# Substitutions in a minibinder against a NUDIX domain-containing protein

The binder covers a surface made up of a helix, a neighboring strand and a loop of its target, a NUDIX domain-containing protein from Pseudomonadota. The starting design is a helical minibinder of 70 residues. All structures and outcomes here are computational predictions, untested by experiment.

Target: MDNKNYIKWLRSRVGNELILSPSVAAVIHDGNGRLLLQEKASGEPWSLPAGGIELGETPEEAVAREVMEETGYQVSASSVLGVFGGSSFRYRYPNGDQVEYVVTLFACKIEGGTGVPTDAETKSLRYFYRHEMPALALPYPLDILFGKY

Starting design: QFSPEQEEILETLRAIMRRLRAGGFSLAELREIQAELRALEPRASPENRPLAQFLQEKAQKAIERVERQQ

Predicted structure:
Amino acid sequence: MDNKNYIKWLRSRVGNELILSPSVAAVIHDGNGRLLLQEKASGEPWSLPAGGIELGETPEEAVAREVMEETGYQVSASSVLGVFGGSSFRYRYPNGDQVEYVVTLFACKIEGGTGVPTDAETKSLRYFYRHEMPALALPYPLDILFGKY
Amino acid sequence: QFSPEQEEILETLRAIMRRLRAGGFSLAELREIQAELRALEPRASPENRPLAQFLQEKAQKAIERVERQQ
């Protein structure tokens, strides 16, 4: 039987153990150099549009999928801004699951779509200037997030 | 914002997204979703069309997965 979600399938085998999670995140700026972040309905910190790579996806496909699901935007990935990981990219969920993210960070451009979240997990979307940045769940350098802006 | 028709289309697309994420479909249910998406796409505005197309791809992948299991 095919596994529809790789991480869920892996958890059924390894429980709460620390795993590496191949992941992607999107850097999307508006015309004023502000950065798009999402607020989760769960009350977690503001975050980039982001998620795990599924089996059979390229990283570019994964980031486009996550952005569509979380923001309603159709995007194209224009470049890789960096790859992040290590112990500072670990998270322990309330259920005890432990993950260390390996994140490919993409600069993305909006090609279309609504900008309205299409899943129930995203509460709201907002653009932030560099000086307005909230605390993020993962320690991306602000110089990387804002680059030429 | 969206016209009333486009708001209704968006809400239908969001409901389909939630259903596809929940899983547990029969092949018949997936084919019904696919037919609904085909009917919606020509009515979708340029803003809604990318989501409709995304869901069609998601439904097709789900169909292929179920067919391999049969």
């Amino acid at each position: 039987m095919d596994n529809k979600n790789y991480i869920k399938w892996l958890r059924s085998r390894v429980g709460n153990e620390l795993i590496l999670s191949p992941s992607v995140a999107a850097v999307i700026h508006d015309g004023n150099g502000r950065l798009l972040l999402q607020e989760k309905a769960s009350g977690e910190p503001w975050s980039l549009p982001a998620g795990g790579i599924e089996l059979g996806e390229t990283p570019e496909e994964a980031v486009a999928r996550e952005v569509m699901e979380e923001t309603g935007y159709q995007v194209s990935a224009s470049s890789v801004l960096g790859v992040f990981g290590g112990s500072s990219f670990r998270y322990r969920y309330p259920n005890g699951d432990q993950v260390e993210y390996v994140v490919t960070l993409f600069a993305c451009k909006i090609e279309g779509g609504t900008g309205v979240p299409t899943d129930a997990e995203t509460k709201s979307l907002r653009y932030f200037y560099r000086h307005e940045m909230p605390a993020l769940a993962l320690p991306y350098p602000l110089d990387i997030l804002f680059g030429k802006y | 914002q969206f016209s009333p028709e486009q708001e209704e289309i968006l809400e239908t697309l969001r409901a389909i997204m939630r259903r596809l994420r929940a899983g547990g479909f029969s092949l018949a249910e997936l084919r019904e979703i696919q037919a609904e998406l085909r009917a919606l796409e020509p009515r979708a505005s340029p803003e809604n069309r990318p989501l409709a197309q995304f869901l069609q791809e998601k439904a097709q992948k789900a169909i292929e997965r179920v067919e391999r299991q049969q």

Binder helix 3 lays P50 against target Q74, L51 against target M68 and T118, and F54 against target R65, M68 and E69. Binder F2, L10 and M17 rest on target T114, V116 and E69, respectively, and binder R21 and K58 form salt bridges with target E69. All substitutions are in the binder, and each variant is compared with the reference, the best design up to that point.

## L20V + E47D + P50A + Q69R

Introduced into the starting design, L20V + E47D + P50A + Q69R produces a large loss in predicted binding. In the reference, P50 and Q69 of helix 3 pack against target Q74 and M1, while L20 grazes target K4 and E47 grazes target G113 and T114. The variant has no reliable pose, so its contacts are unknown and no single substitution can be blamed.

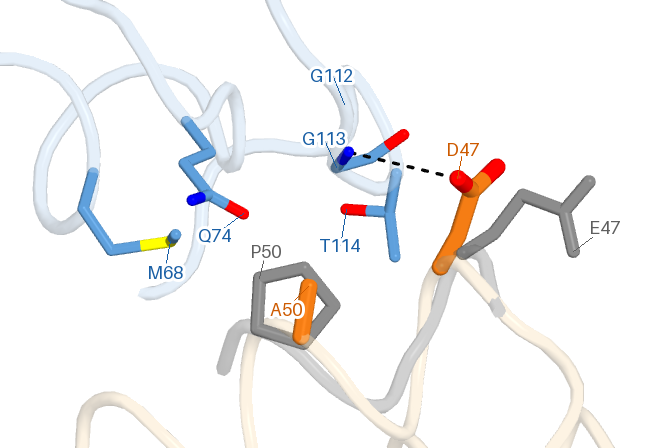
E47D and P50A near target Q74, G113 and T114, with old side chains gray, new ones orange and target residues blue. Throughout, dashed lines are the polar contacts of just the one model drawn; some don't hold up in repeat predictions, and the text doesn't count them.

## L10F + L20D + G24W + R68H

The L10F + L20D + G24W + R68H change seems to hurt predicted binding badly. Binder G24 and R68 have no stable target contact to lose. A bulkier residue where L10 meets target V116, or a charge replacing L20 in helix 1, could be disruptive, but the variant cannot be placed with enough certainty to tell.

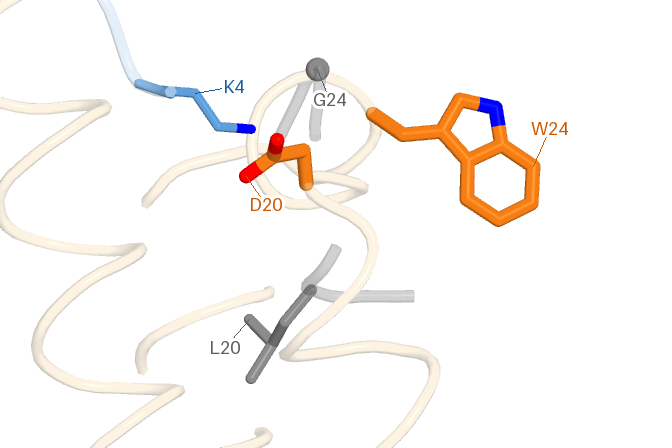
G24W and L20D with target K4, overlaid on the earlier design's pose.

## R21K

Binding is evaluated for R21K, which is predicted to help greatly. In helix 1, arginine bridges target E69 and E121; lysine keeps E69 and pairs with D119 instead. Both are positive, so the gain plausibly reflects how the shorter side chain and compact ammonium group fit between these carboxylates. The variant becomes the reference.

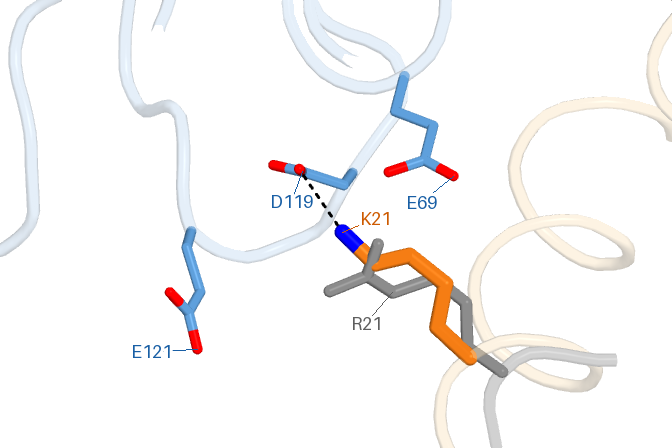
R21K with target E69, D119 and E121.

## L10H + R65E

Introduced into the reference, L10H + R65E produces a gain in predicted binding. In helix 1, H10 trades leucine's packing on target V116 for light contact along target T114, V116, P117 and T118. In helix 3, binder R65 packs on target D2 and K4 and forms a salt bridge with D2, whereas E65 only brushes target M1.

Elsewhere, binder R14 moves its backbone hydrogen bond from target P117 to T118, M17 gains packing on target D119, and K21 loses its bridge to D119. The helix may settle differently against the loop, but these mixed changes do not clearly explain the gain. Both substitutions are carried forward.

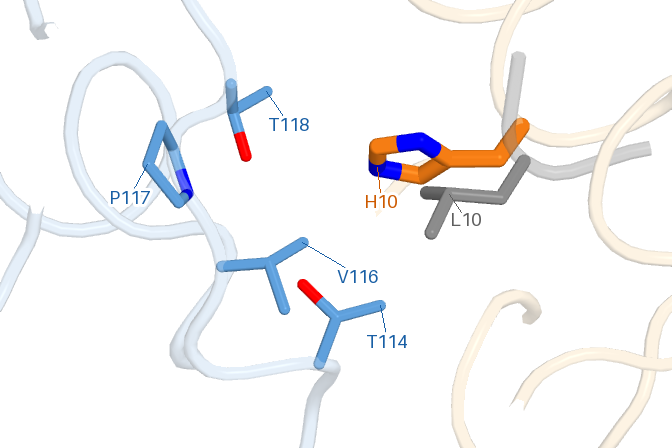
L10H with target T114, V116, P117 and T118.

## A22K + E47D + P50I + L51A

The A22K + E47D + P50I + L51A change appears very damaging to predicted binding. Binder A22 has no lasting target contact, and the other sites lie early in helix 3. Alanine would remove most of the nonpolar side chain that L51 sets against target M68 and T118. This is a plausible cause, though no dependable pose emerges to support it.

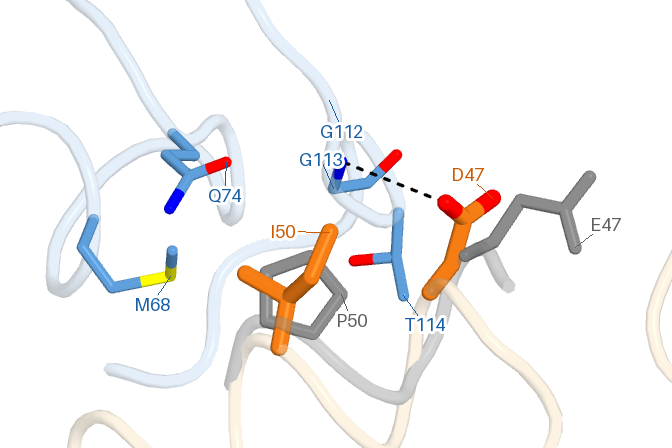
P50I and E47D near target M68, Q74, G112 and G113.

## G23A + E47L + F54G + K58I

For G23A + E47L + F54G + K58I, binding is predicted to be much weaker. Binder G23 and E47 make little or no target contact. Glycine, however, deletes the ring lying on target R65, M68 and E69 and tends to destabilize helices, while isoleucine cannot replace the K58 salt bridge to target E69. Either could explain why the placement becomes uncertain.

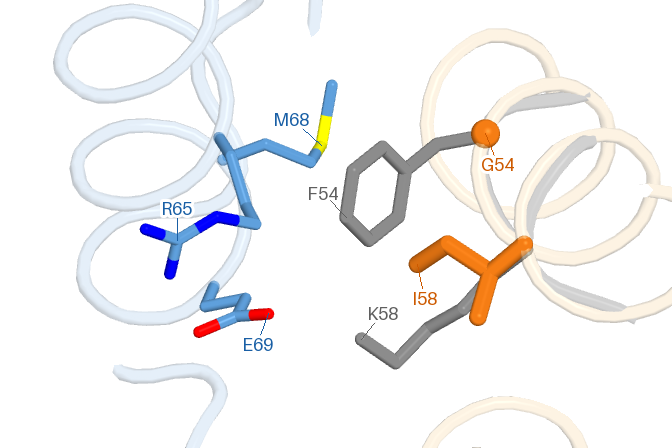
F54G and K58I with target R65, M68 and E69, overlaid on the earlier design's pose.

## H10Q + R14T + P50I + F54W

Introducing H10Q + R14T + P50I + F54W produces a steep loss in predicted binding. In the reference, R14 packs on target T118 and hydrogen bonds to its backbone, which threonine is probably too short to reach. Tryptophan may also crowd the F54 site on the target helix. With the pose unresolved, these effects cannot be separated from those at binder positions 10 and 50.

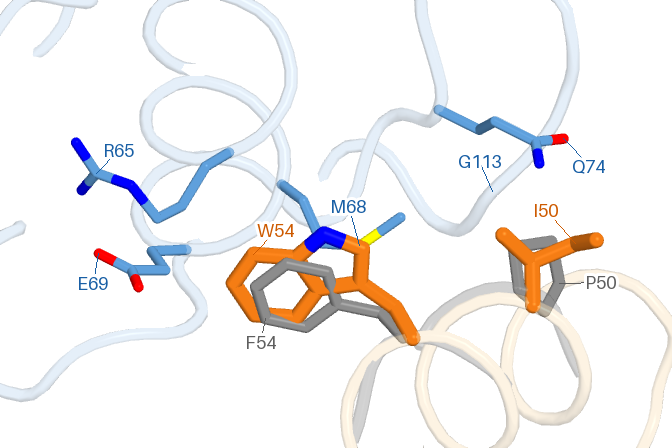
F54W and P50I with target R65, M68, E69 and Q74, overlaid on the earlier design's pose.

## M17R + L20F + E47D + F54Y

The M17R + L20F + E47D + F54Y change seems to hurt modelled binding severely, leaving no credible pose. Reference M17 packs on target E69, T118 and D119, while L20 and E47 are peripheral. Arginine might suit those acids by charge yet fit poorly in the space, and tyrosine adds a hydroxyl that may find no partner at the F54 site.

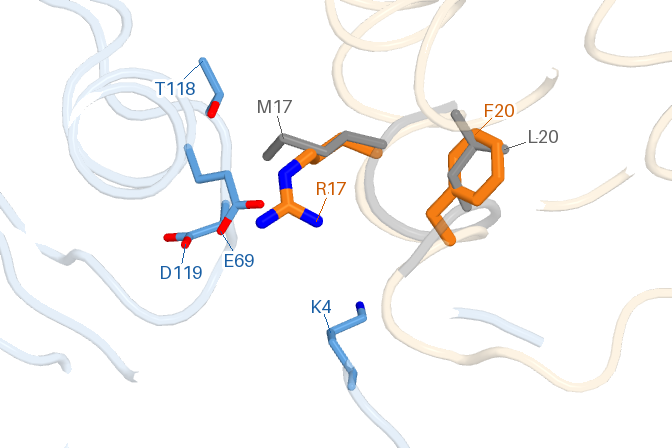
M17R and L20F with target K4, E69, T118 and D119.

## K21G + P50T

Binding is evaluated for K21G + P50T, which is predicted to weaken it sharply. Threonine puts a polar group where P50 meets target Q74. Glycine removes the K21 salt bridge to target E69 and may loosen helix 1, making it the likelier cause, although the variant yields no trustworthy contacts.

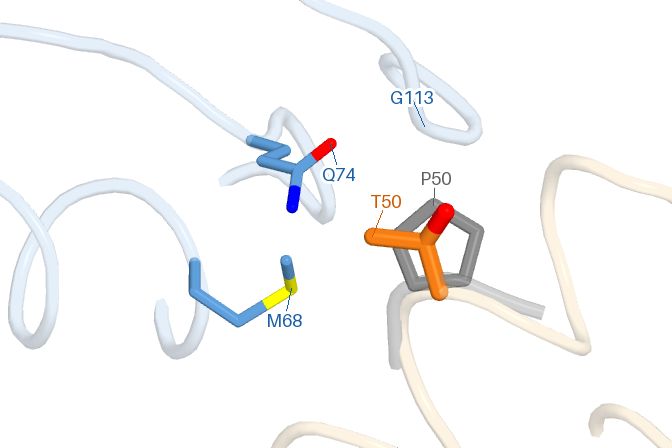
P50T with target M68, Q74 and G113, overlaid on the earlier design's pose.

## K21F + E47K

In the reference background, K21F + E47K produces a large drop in predicted binding and no settled pose. Phenylalanine offers bulk but no charge to target E69, the partner of K21. The charge reversal at binder position 47, which lightly touches target G113 and T114, may also contribute.

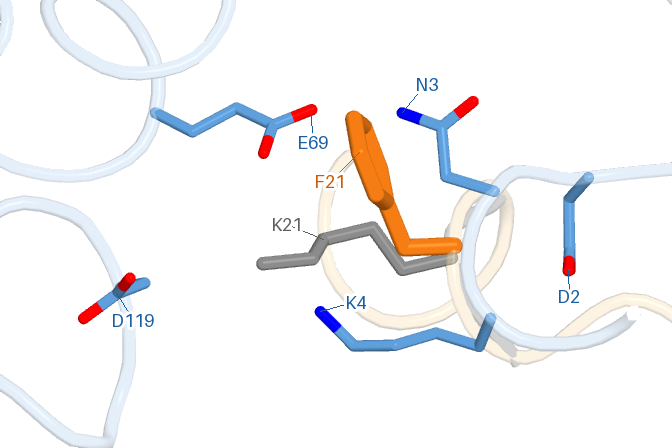
K21F with target K4, E69 and D119, overlaid on the earlier design's pose.

## H10N + R14W + K21E + F54T

The H10N + R14W + K21E + F54T change appears to do major harm to predicted binding. H10 and R14, which face the target loop around T118, are both replaced. Glutamate at position 21 would be expected to repel target E69, and threonine covers far less of the target helix than F54. The model cannot place the variant reliably, so the contributions remain unresolved.

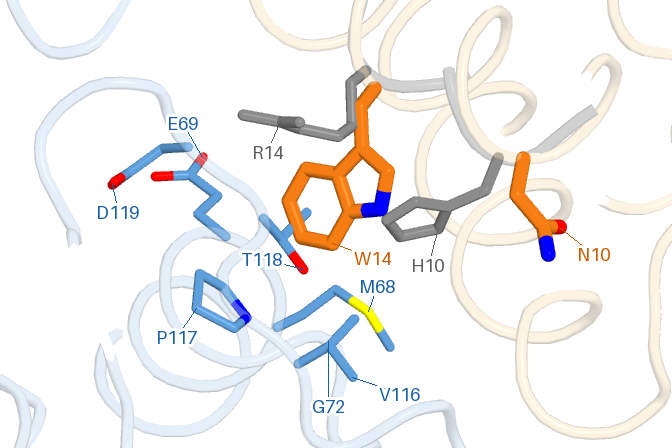
R14W and H10N with target V116, P117, T118 and D119, overlaid on the earlier design's pose.

## L51A + F54W

For L51A + F54W, binding is computed to be far weaker. L51 and F54 sit a turn apart in helix 3, and both pack on target M68. Shrinking one and enlarging the other gives no convincing pose, suggesting that the shape of this nonpolar patch matters and that bulk cannot simply be moved within it.

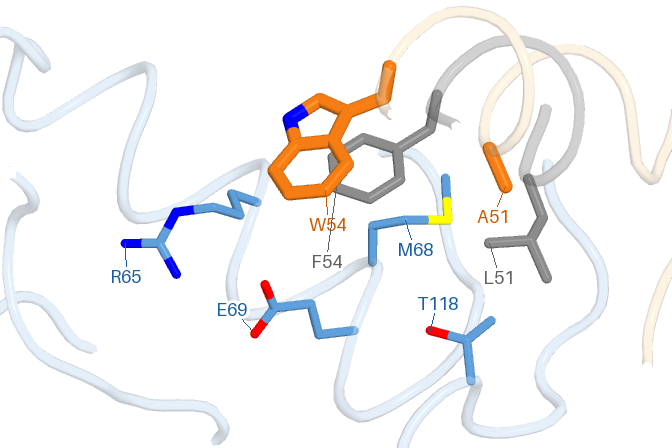
F54W and L51A with target R65, M68, E69 and T118.

## E47D + P50R + L51M + E65D

Introduced together, E47D + P50R + L51M + E65D produce a marked loss in predicted binding. Arginine brings a long, charged chain to the P50 site on target Q74, and methionine replaces branched L51 on target M68 and T118. The aspartates shorten residues that hardly reach the target and are less favorable in a helix. The pose is too uncertain to distinguish these possibilities.

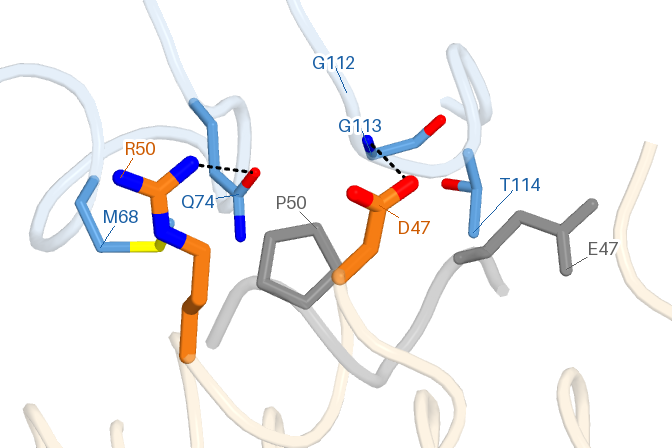
P50R and E47D near target M68, Q74, G113 and T114.

## M17Q + K21Q

The M17Q + K21Q change seems to hurt predicted binding greatly, and no firm pose remains. Both residues face target E69 from helix 1. Glutamine can hydrogen bond, but it supplies neither the nonpolar packing of M17 nor the charge of K21, and either shortfall could account for the loss.

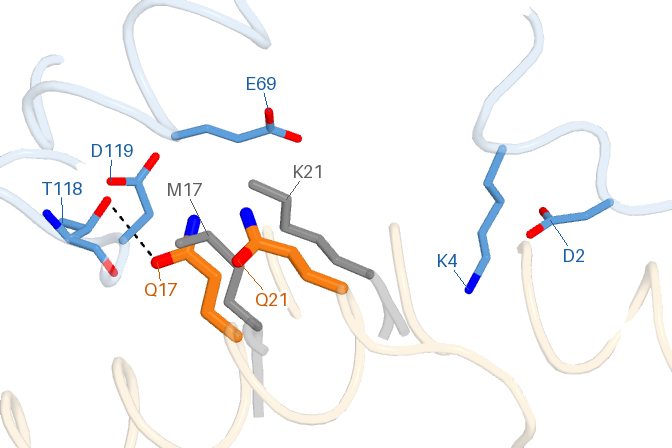
M17Q and K21Q with target E69, T118 and D119.

## I9V + M17L + F25L + P50I

Binding is evaluated for I9V + M17L + F25L + P50I, which is predicted to help. Binder positions 9 and 25 make no persistent target contact before or after. L17 keeps methionine's packing on target E69, T118 and D119, and I50 retains target Q74 while also reaching G112. Binder F2 and H10 now pack on target V116, and K21 regains its salt bridge to target D119.

Branched nonpolar side chains may seat the helices more closely, though no substitution is isolated. The result suggests that the earlier losses involving P50I depend on its companions. All four substitutions enter the reference.

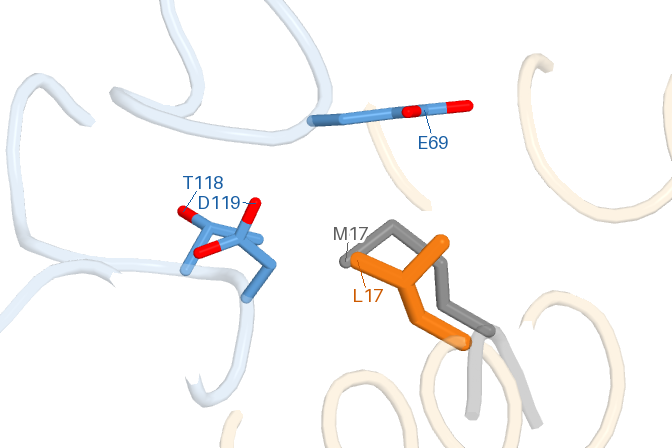
M17L with target E69, T118 and D119.

## F54L + E65Q

Introduced into the new reference, F54L + E65Q produces a large loss in predicted binding, with no reliable pose. Binder E65 only skims target M1 and D2, whereas F54 lies across target R65, M68 and E69. Leucine is nonpolar but lacks the flat ring, so it is the more probable cause.

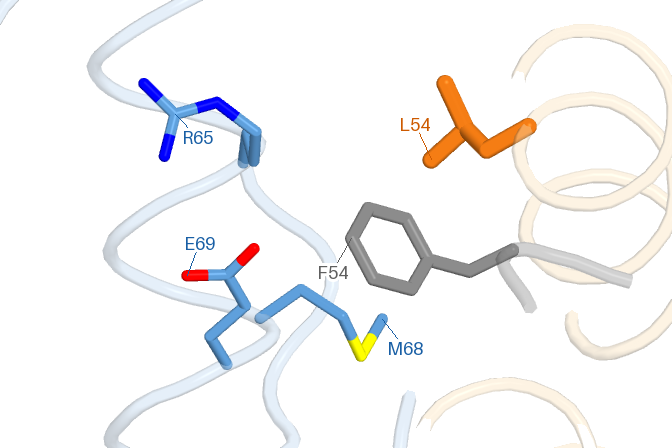
F54L with target R65, M68 and E69.

## What the target favors

The best design carries I9V + L10H + M17L + R21K + F25L + P50I + R65E. Its interface is modelled with confidence, and its predicted binding is far better than that of the start.

Final design: QFSPEQEEVHETLRAILRRLKAGGLSLAELREIQAELRALEPRASPENRILAQFLQEKAQKAIEEVERQQ

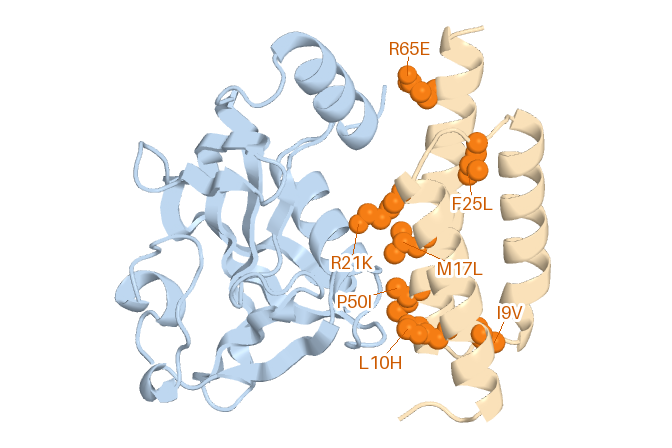
The final complex, with the target pale blue, the binder pale orange and side chains that differ from the start as orange spheres.

The predictions favor positive charge around target E69, supplied by binder K21, which also reaches target D119, and by K58. Lysine over arginine at position 21 is the only preference isolated by a single substitution.

They also favor closely fitted nonpolar side chains: F54 on the target helix, L51 on target M68 and T118, I50 on target Q74 and G112, and L17 on target E69, T118 and D119. Along the target loop, binder R14 provides a long hydrogen bond donor for the T118 backbone, F2 and H10 set rings against V116, and E47 rests on G113 and T114.

The predictions argue against neutral or acidic residues at binder position 21, polar or charged ones at 17, and replacing R14, E47, L51, F54 or K58. Every F54 replacement, whether smaller or larger, occurs in a variant predicted to be far worse. These cautions all come from combined substitutions, so they are firmest for positions 21 and 54, where the loss recurs with varied replacements at well-defined contacts.